The target is 6-carboxy-5,6,7,8-tetrahydropterin synthase from Pseudomonadota.

Target sequence: MTAIYTMKVVTDFAAAHALRDYPGDCARVHGHNWKVEVEVRASALNDIGMGMDFKDIKAATKDIIGKLDHQHLNEIPPFDRLNPTAENIAAHLFAELKTRLNNDVIRVQQVTLWETERACVSYTETNTVETV

Starting minibinder sequence: MVEEFKKLFEELRNDEEGLQRLVDTVFLYFLALRKYYLRYAVGTEEGKKIEKELERAKELIDEINRQRNAVERRNWEANQ

Backbone model:
């Protein structure tokens, strides 16, 4: 059996950001409610038939976004040097989640970050051979 | 100051751009007040009043964002 299970958790946080060197309204400080969707793959189930408990995925996500919530992102590393674009935020969340959740049967698959109701960025890493 | 922002919020409930500008302003107020609180007011009687104001501002940011998101959705649907 080669079944793969994908678990998805949705949460959000509020944060302000400004985009450095952007010639438009996003150069001003803007507050958003950022919706975060986290997808985790399991290649095996545990003894009670679970890939990863949704509670554990949610807890790890909230630990990471709790450091960003109700903050001015431009003042928080790495965004004190890196523009806090939706792309860069999504990649940061993915990296932090991977550190907390990945193991031999669990892989963080994708982070989707919604800046508005209509616009999002999805970040994934599809080729682990190239990252080793 | 949060009470004045709430009055303006009620005036802007269906104004997507106005709500965005308001939440930006409330966020800036919240951030500035929190910096003052952390530097000067932790553990004081003044600080206890500021903590309540910070909590109210935080809640208002969330409420404005929810309303702005709902208005954005309605405006998008109306333009389809």
């Amino acid at each position: 059996m080669t079944a793969i299970y994908t678990m998805k958790v949705v949460t959000d946080f509020a944060a302000a950001h400004a985009l450095r060197d952007y010639p438009g309204d996003c150069a001003r400080v803007h507050g958003h409610n950022w919706k975060v969707e986290v997808e985790v793959r399991a290649s095996a189930l545990n003894d009670i038939g679970m890939g990863m408990d949704f509670k554990d995925i949610k807890a790890a996500t909230k630990d990471i976004i709790g450091k960003l919530d109700h903050q001015h992102l431009n003042e928080i590393p790495p965004f004190d040097r890196l523009n806090p674009t939706a792309e860069n935020i999504a990649a940061h969340l993915f990296a932090e989640l991977k550190t907390r959740l990945n193991n031999d049967v669990i892989r963080v698959q994708q982070v989707t970050l919604w800046e508005t109701e209509r616009a999002c960025v999805s970040y994934t890493e599809t080729n682990t051979v190239e990252t080793v | 100051m949060v009470e004045e922002f709430k009055k303006l919020f009620e005036e802007l409930r269906n104004d997507e751009e106005g709500l965005q500008r308001l939440v930006d302003t409330v966020f800036l107020y919240f951030l500035a007040l929190r910096k003052y609180y952390l530097r000067y007011a932790v553990g004081t009687e003044e600080g206890k009043k500021i903590e309540k104001e910070l909590e109210r501002a935080k809640e208002l940011i969330d409420e404005i964002n929810r309303q702005r998101n709902a208005v954005e959705r309605r405006n998008w649907e109306a333009n389809q």

All structures and binding outcomes here are in silico predictions from a model, not measurements.

## Candidate 1: F27M

Binder F27, in helix 2, rests against target A14, A15, A16, G31 and H70. With methionine there, the design is predicted to bind far more weakly and cannot be placed reliably. A flexible chain probably covers this patch of mostly small residues less well than a flat ring.

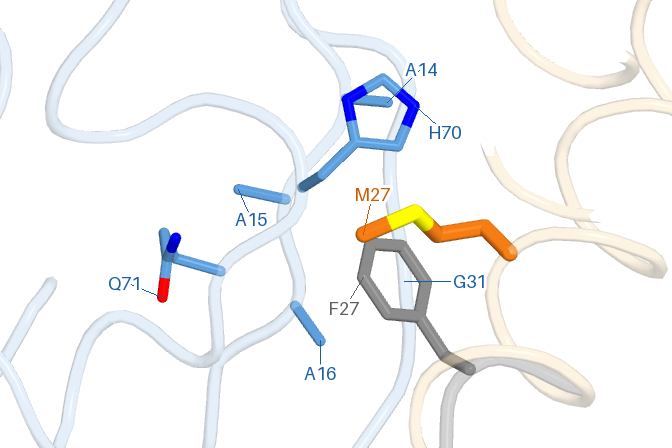
F27M beside target A14, A15, A16, G31, H70 and Q71, with the old side chain gray, the new one orange and target residues blue. These views use one predicted model apiece and draw its polar contacts as dashes; some don't hold up in repeat predictions, and the text doesn't count them.

## Candidate 2: L31F

Binder L31, one turn further along, touches target Q71 and H72. Phenylalanine is predicted to boost binding, and this candidate becomes the working design. The ring keeps both contacts and reaches target A16, although binder F27 loses touch with H70. The larger nonpolar surface likely fills the site better.

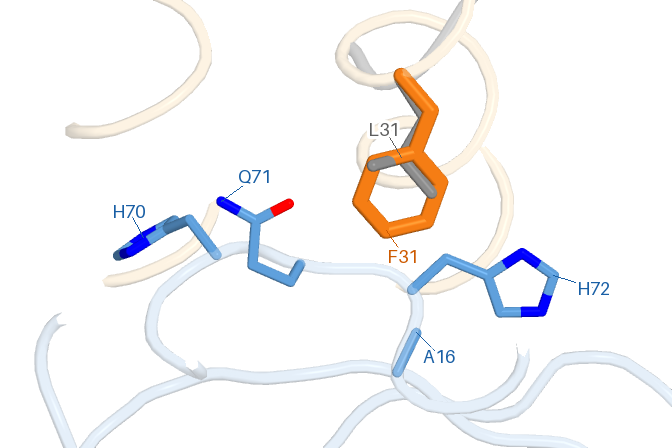
L31F with target A16, H70, Q71 and H72.

## Candidate 3: R21E

Binder R21, in helix 2, has no steady target contact, though it lay near target R28 in the starting design. The swap to glutamate outperforms in silico and is carried forward. E21 makes no steady contact either, but binder D24 firms up its hydrogen bond to target H30. Reversing the charge may relieve repulsion from R28.

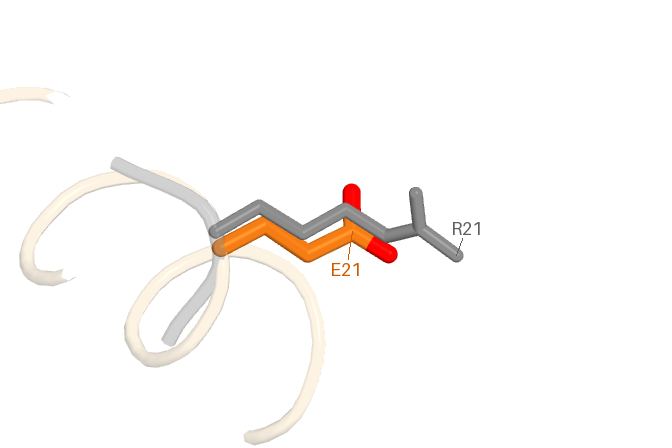
R21E, with no target residue close enough to be drawn.

## Candidate 4: F31A

Alanine replaces binder F31, which contacts target A16, Q71 and H72. The modelled interaction gets much weaker, and no dependable arrangement emerges. A methyl group presumably leaves empty the space that leucine or phenylalanine fills.

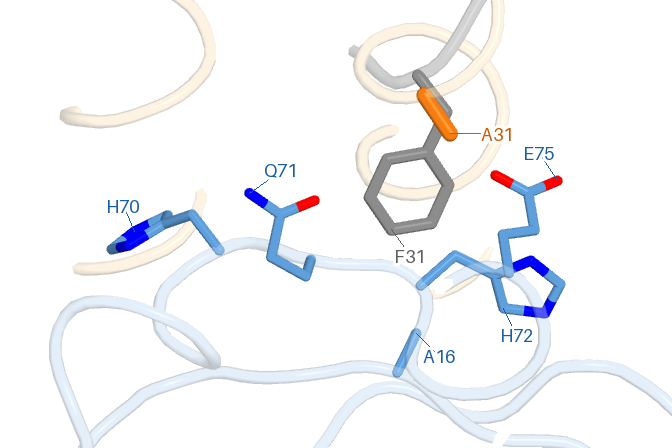
F31A with target A16, H70, Q71, H72 and E75.

## Candidate 5: L28M

Binder L28, in helix 2, leans on target V29. Methionine is predicted to be harmless but brings no clear gain, so leucine stays. M28 still touches V29, while binder R73 loses its packing with target E117. Either nonpolar chain seems adequate for this valine.

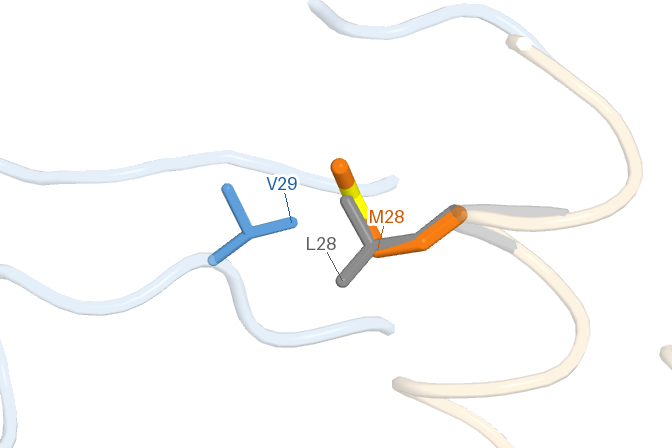
L28M with target V29.

## Candidate 6: Q20K

Binder Q20, in helix 2, hydrogen-bonds to the backbone of target G31. The lysine candidate underperforms in silico. K20 finds no steady partner, and the binder also loses D24's hydrogen bond to H30 and R73's packing with E117. The neutral amide appears better suited to this backbone than a long, charged chain.

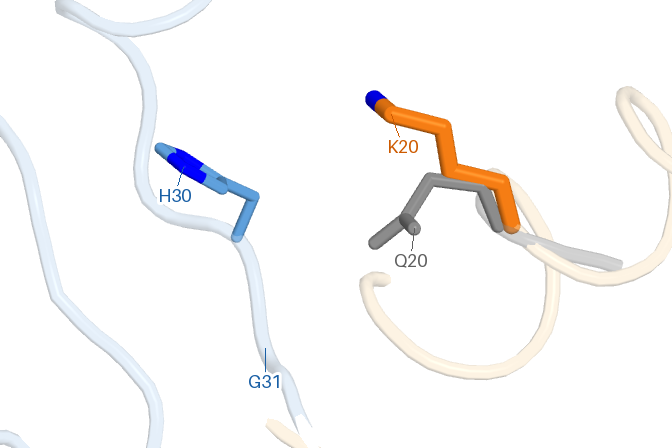
Q20K with target H30 and G31.

## Candidate 7: V23Q

Binder V23, in helix 2, only grazes target G31. Glutamine here is predicted to diminish binding. It brushes G31 and H32, and binder N65 gains a hydrogen bond to the backbone of target N33, while R73's packing with E117 goes. These contacts do not clearly explain the result.

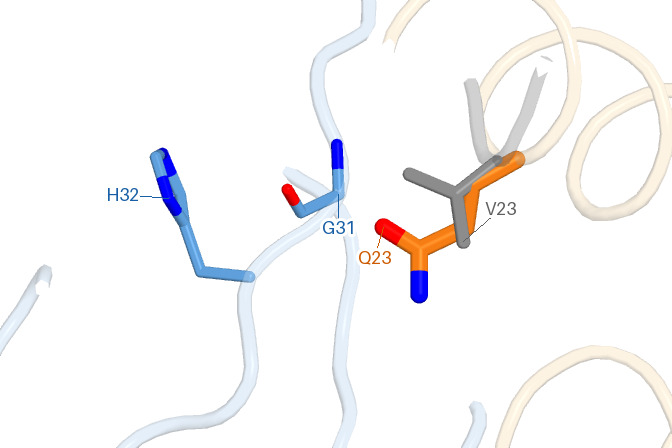
V23Q with target G31 and H32.

## Candidate 8: D62E

Binder D62, in helix 3, hydrogen-bonds to target H70. Lengthening it to glutamate weakens the modelled interaction. E62 touches H70 without that bond and comes close to target D69. The extra carbon probably carries the acid past its partner and toward a like charge.

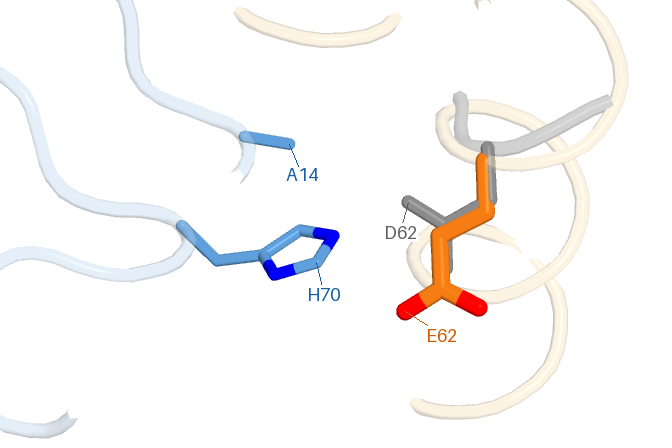
D62E with target A14 and H70.

## Candidate 9: E21P

Proline replaces binder E21, which has no steady target partner. The swap is predicted to be harmful. P21 also lacks contacts, and target E117 loses its hydrogen bond with binder N69 and its packing with R73. Proline may distort helix 2, and it removes a possibly useful negative charge.

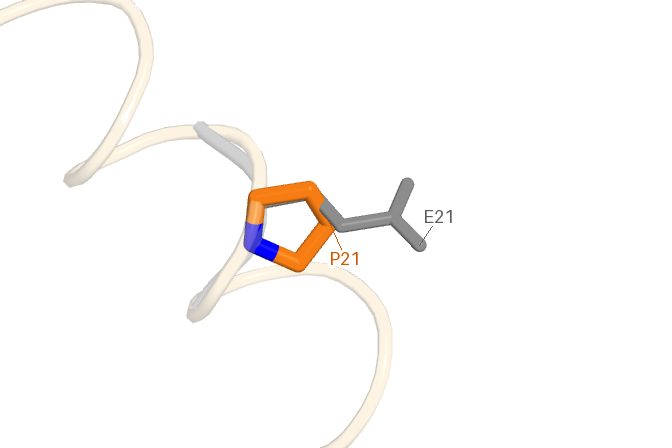
E21P, with no target residue near enough to be drawn.

## Candidate 10: D24G

Binder D24, in helix 2, lies against target H30 and hydrogen-bonds to it and to the G31 backbone. With glycine, predicted binding falls sharply. G24 merely skims V29, H30 and G31. Binder F27 regains H70, but the Q20 bond to G31 and the R73 packing with E117 disappear. Aspartate likely anchors a local hydrogen-bond network, and glycine may also loosen the helix.

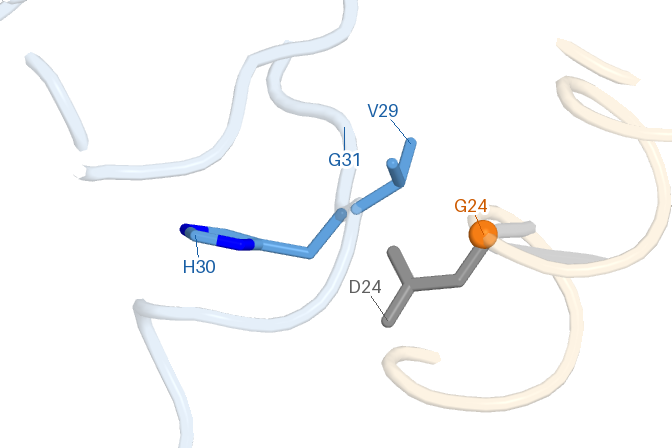
D24G with target V29, H30 and G31.

## Candidate 11: R34Y

Binder R34, in helix 2, hydrogen-bonds to target Q71 and the backbone of H70. Tyrosine underperforms by a wide margin in silico. Y34 holds no steady contact, suggesting that a rigid ring with one hydroxyl cannot match arginine's flexible reach and multiple donors.

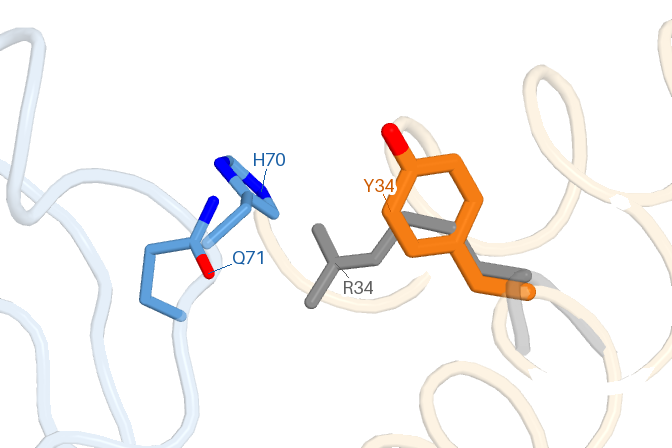
R34Y with target H70 and Q71.

## Candidate 12: R34F

Phenylalanine now replaces the same binder arginine, the partner of target H70 and Q71. This candidate is predicted to bind much more weakly, and its placement is uncertain. Its side chain has no hydrogen-bond donor, which fits the inference that this loop needs arginine's polar tip.

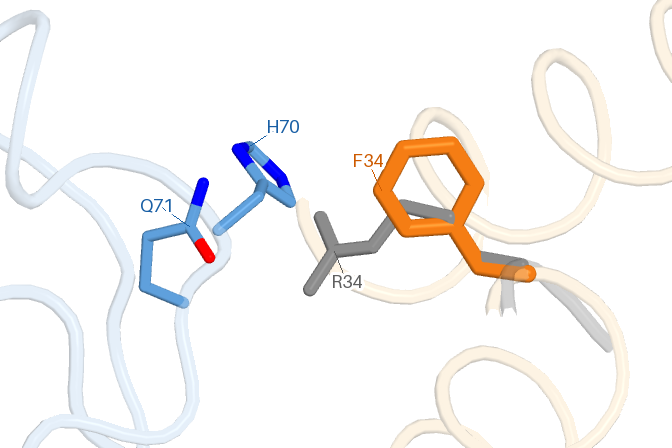
R34F laid onto the earlier design's pose, with target H70 and Q71.

## Candidate 13: E72D

Binder E72, in helix 3, sits against target E117 and hydrogen-bonds to its backbone. Shortening it to aspartate is predicted to diminish binding. D72 still touches E117 and forms a salt bridge with target R118, but the backbone bond and binder R73's packing with E117 are lost. The new charge pair apparently does not make up for them.

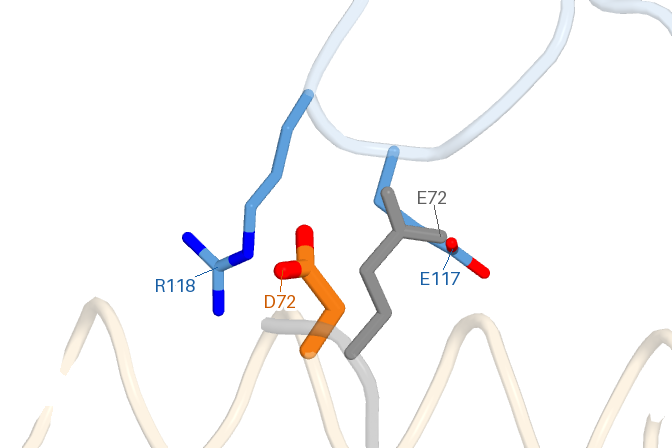
E72D with target E117 and R118, the old binder laid onto the new pose.

## Candidate 14: D24E

Glutamate replaces binder D24, which hydrogen-bonds to target H30 and the G31 backbone. The modelled interaction becomes far weaker, with no trustworthy binding geometry. The charge is unchanged, so this result and the glycine one suggest that the site needs an acid of aspartate's length.

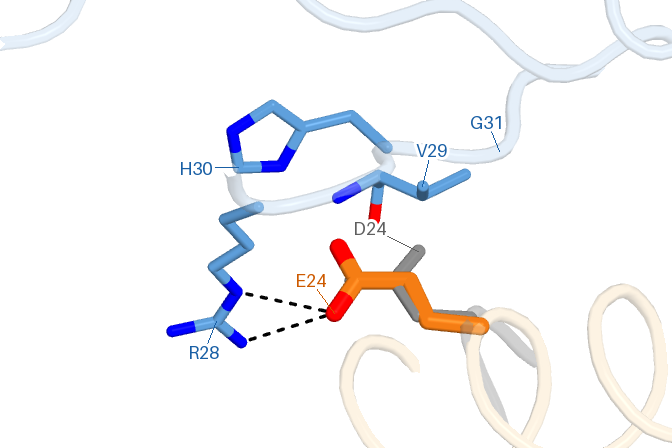
D24E with target R28, V29, H30 and G31.

## Candidate 15: I61M

Binder I61, in helix 3, nestles against target H70. Methionine underperforms in silico. It keeps that contact, but target E117 loses the N69 hydrogen bond and R73 packing from the binder. The branched, stiffer isoleucine may hold helix 3 in a better position.

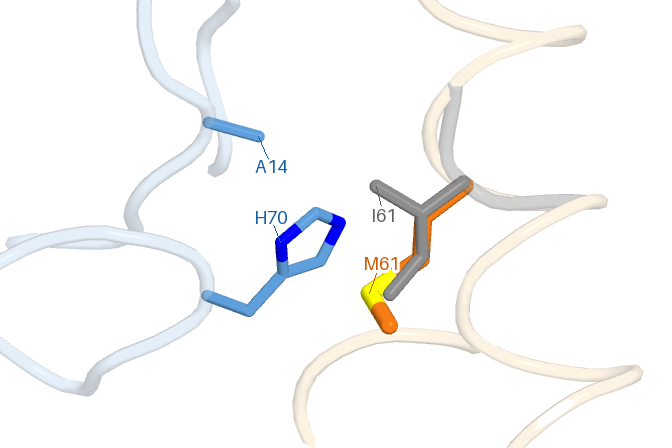
I61M with target A14 and H70.

## Candidate 16: F31Y

Tyrosine adds a hydroxyl to binder F31, the ring that meets target A16, Q71 and H72. The swap is predicted to be very harmful, and the complex cannot be modelled reliably. The site seems to reward nonpolar bulk up to phenylalanine, whereas the hydroxyl may clash or be buried without a partner.

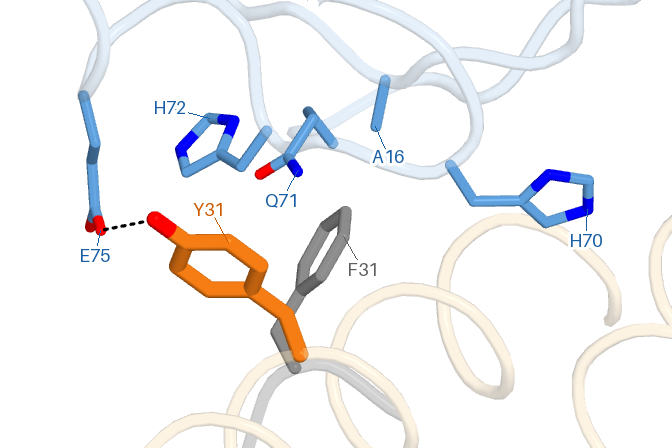
F31Y with target A16, H70, Q71, H72 and E75.

## Candidate 17: N65L

Binder N65, in helix 3, touches target N33. With leucine, the design is predicted to bind much more tightly and becomes the working design. L65 keeps N33 and adds target H32. Asparagine made no steady hydrogen bond here, so a nonpolar chain probably fits better and costs less to bury.

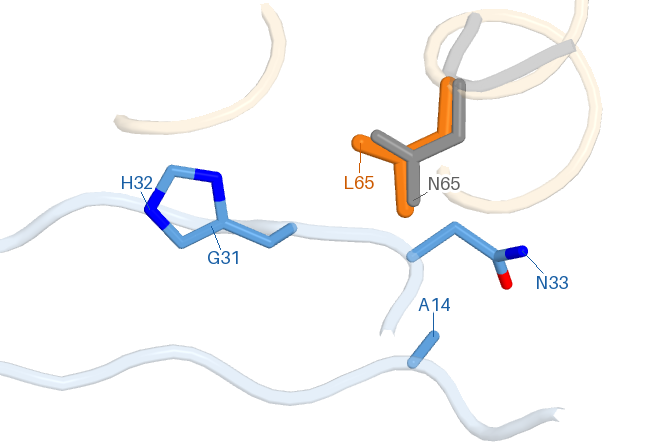
N65L with target A14, G31, H32 and N33.

## The final design

The best design overall combines L31F, R21E and N65L. It far outperforms the start in silico, and its interface is predicted with confidence.

Final sequence: MVEEFKKLFEELRNDEEGLQELVDTVFLYFFALRKYYLRYAVGTEEGKKIEKELERAKELIDEILRQRNAVERRNWEANQ

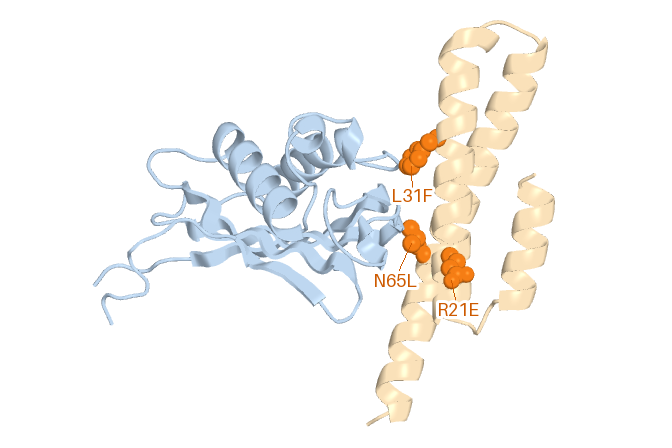
The final complex, with the target pale blue, the binder pale orange and the side chains changed by R21E, L31F and N65L as orange spheres.

## What the target wants

The predictions favor a nonpolar center shared between binder helices 2 and 3. It comprises phenylalanine at 27 over target A14–A16 and G31, phenylalanine at 31 against A16, Q71 and H72, isoleucine at 61 on H70, and leucine at 65 on H32 and N33. Leucine or methionine serves at 28, beside target V29.

Around this center, they favor polar side chains of the right reach. Binder Q20 and D24 engage target G31, with D24 also holding H30. R34 and D62 bond to the target's H70–Q71 loop, and E72 to the E117 backbone. Glutamate is preferred at binder position 21 despite making no steady contact.

The predictions argue against changing the length of the binder's acids at 24, 62 or 72, putting aromatics at 34, or using methionine at 27 or 61. They also disfavor alanine or tyrosine at 31, lysine at 20, proline at 21, glutamine at 23 and glycine at 24.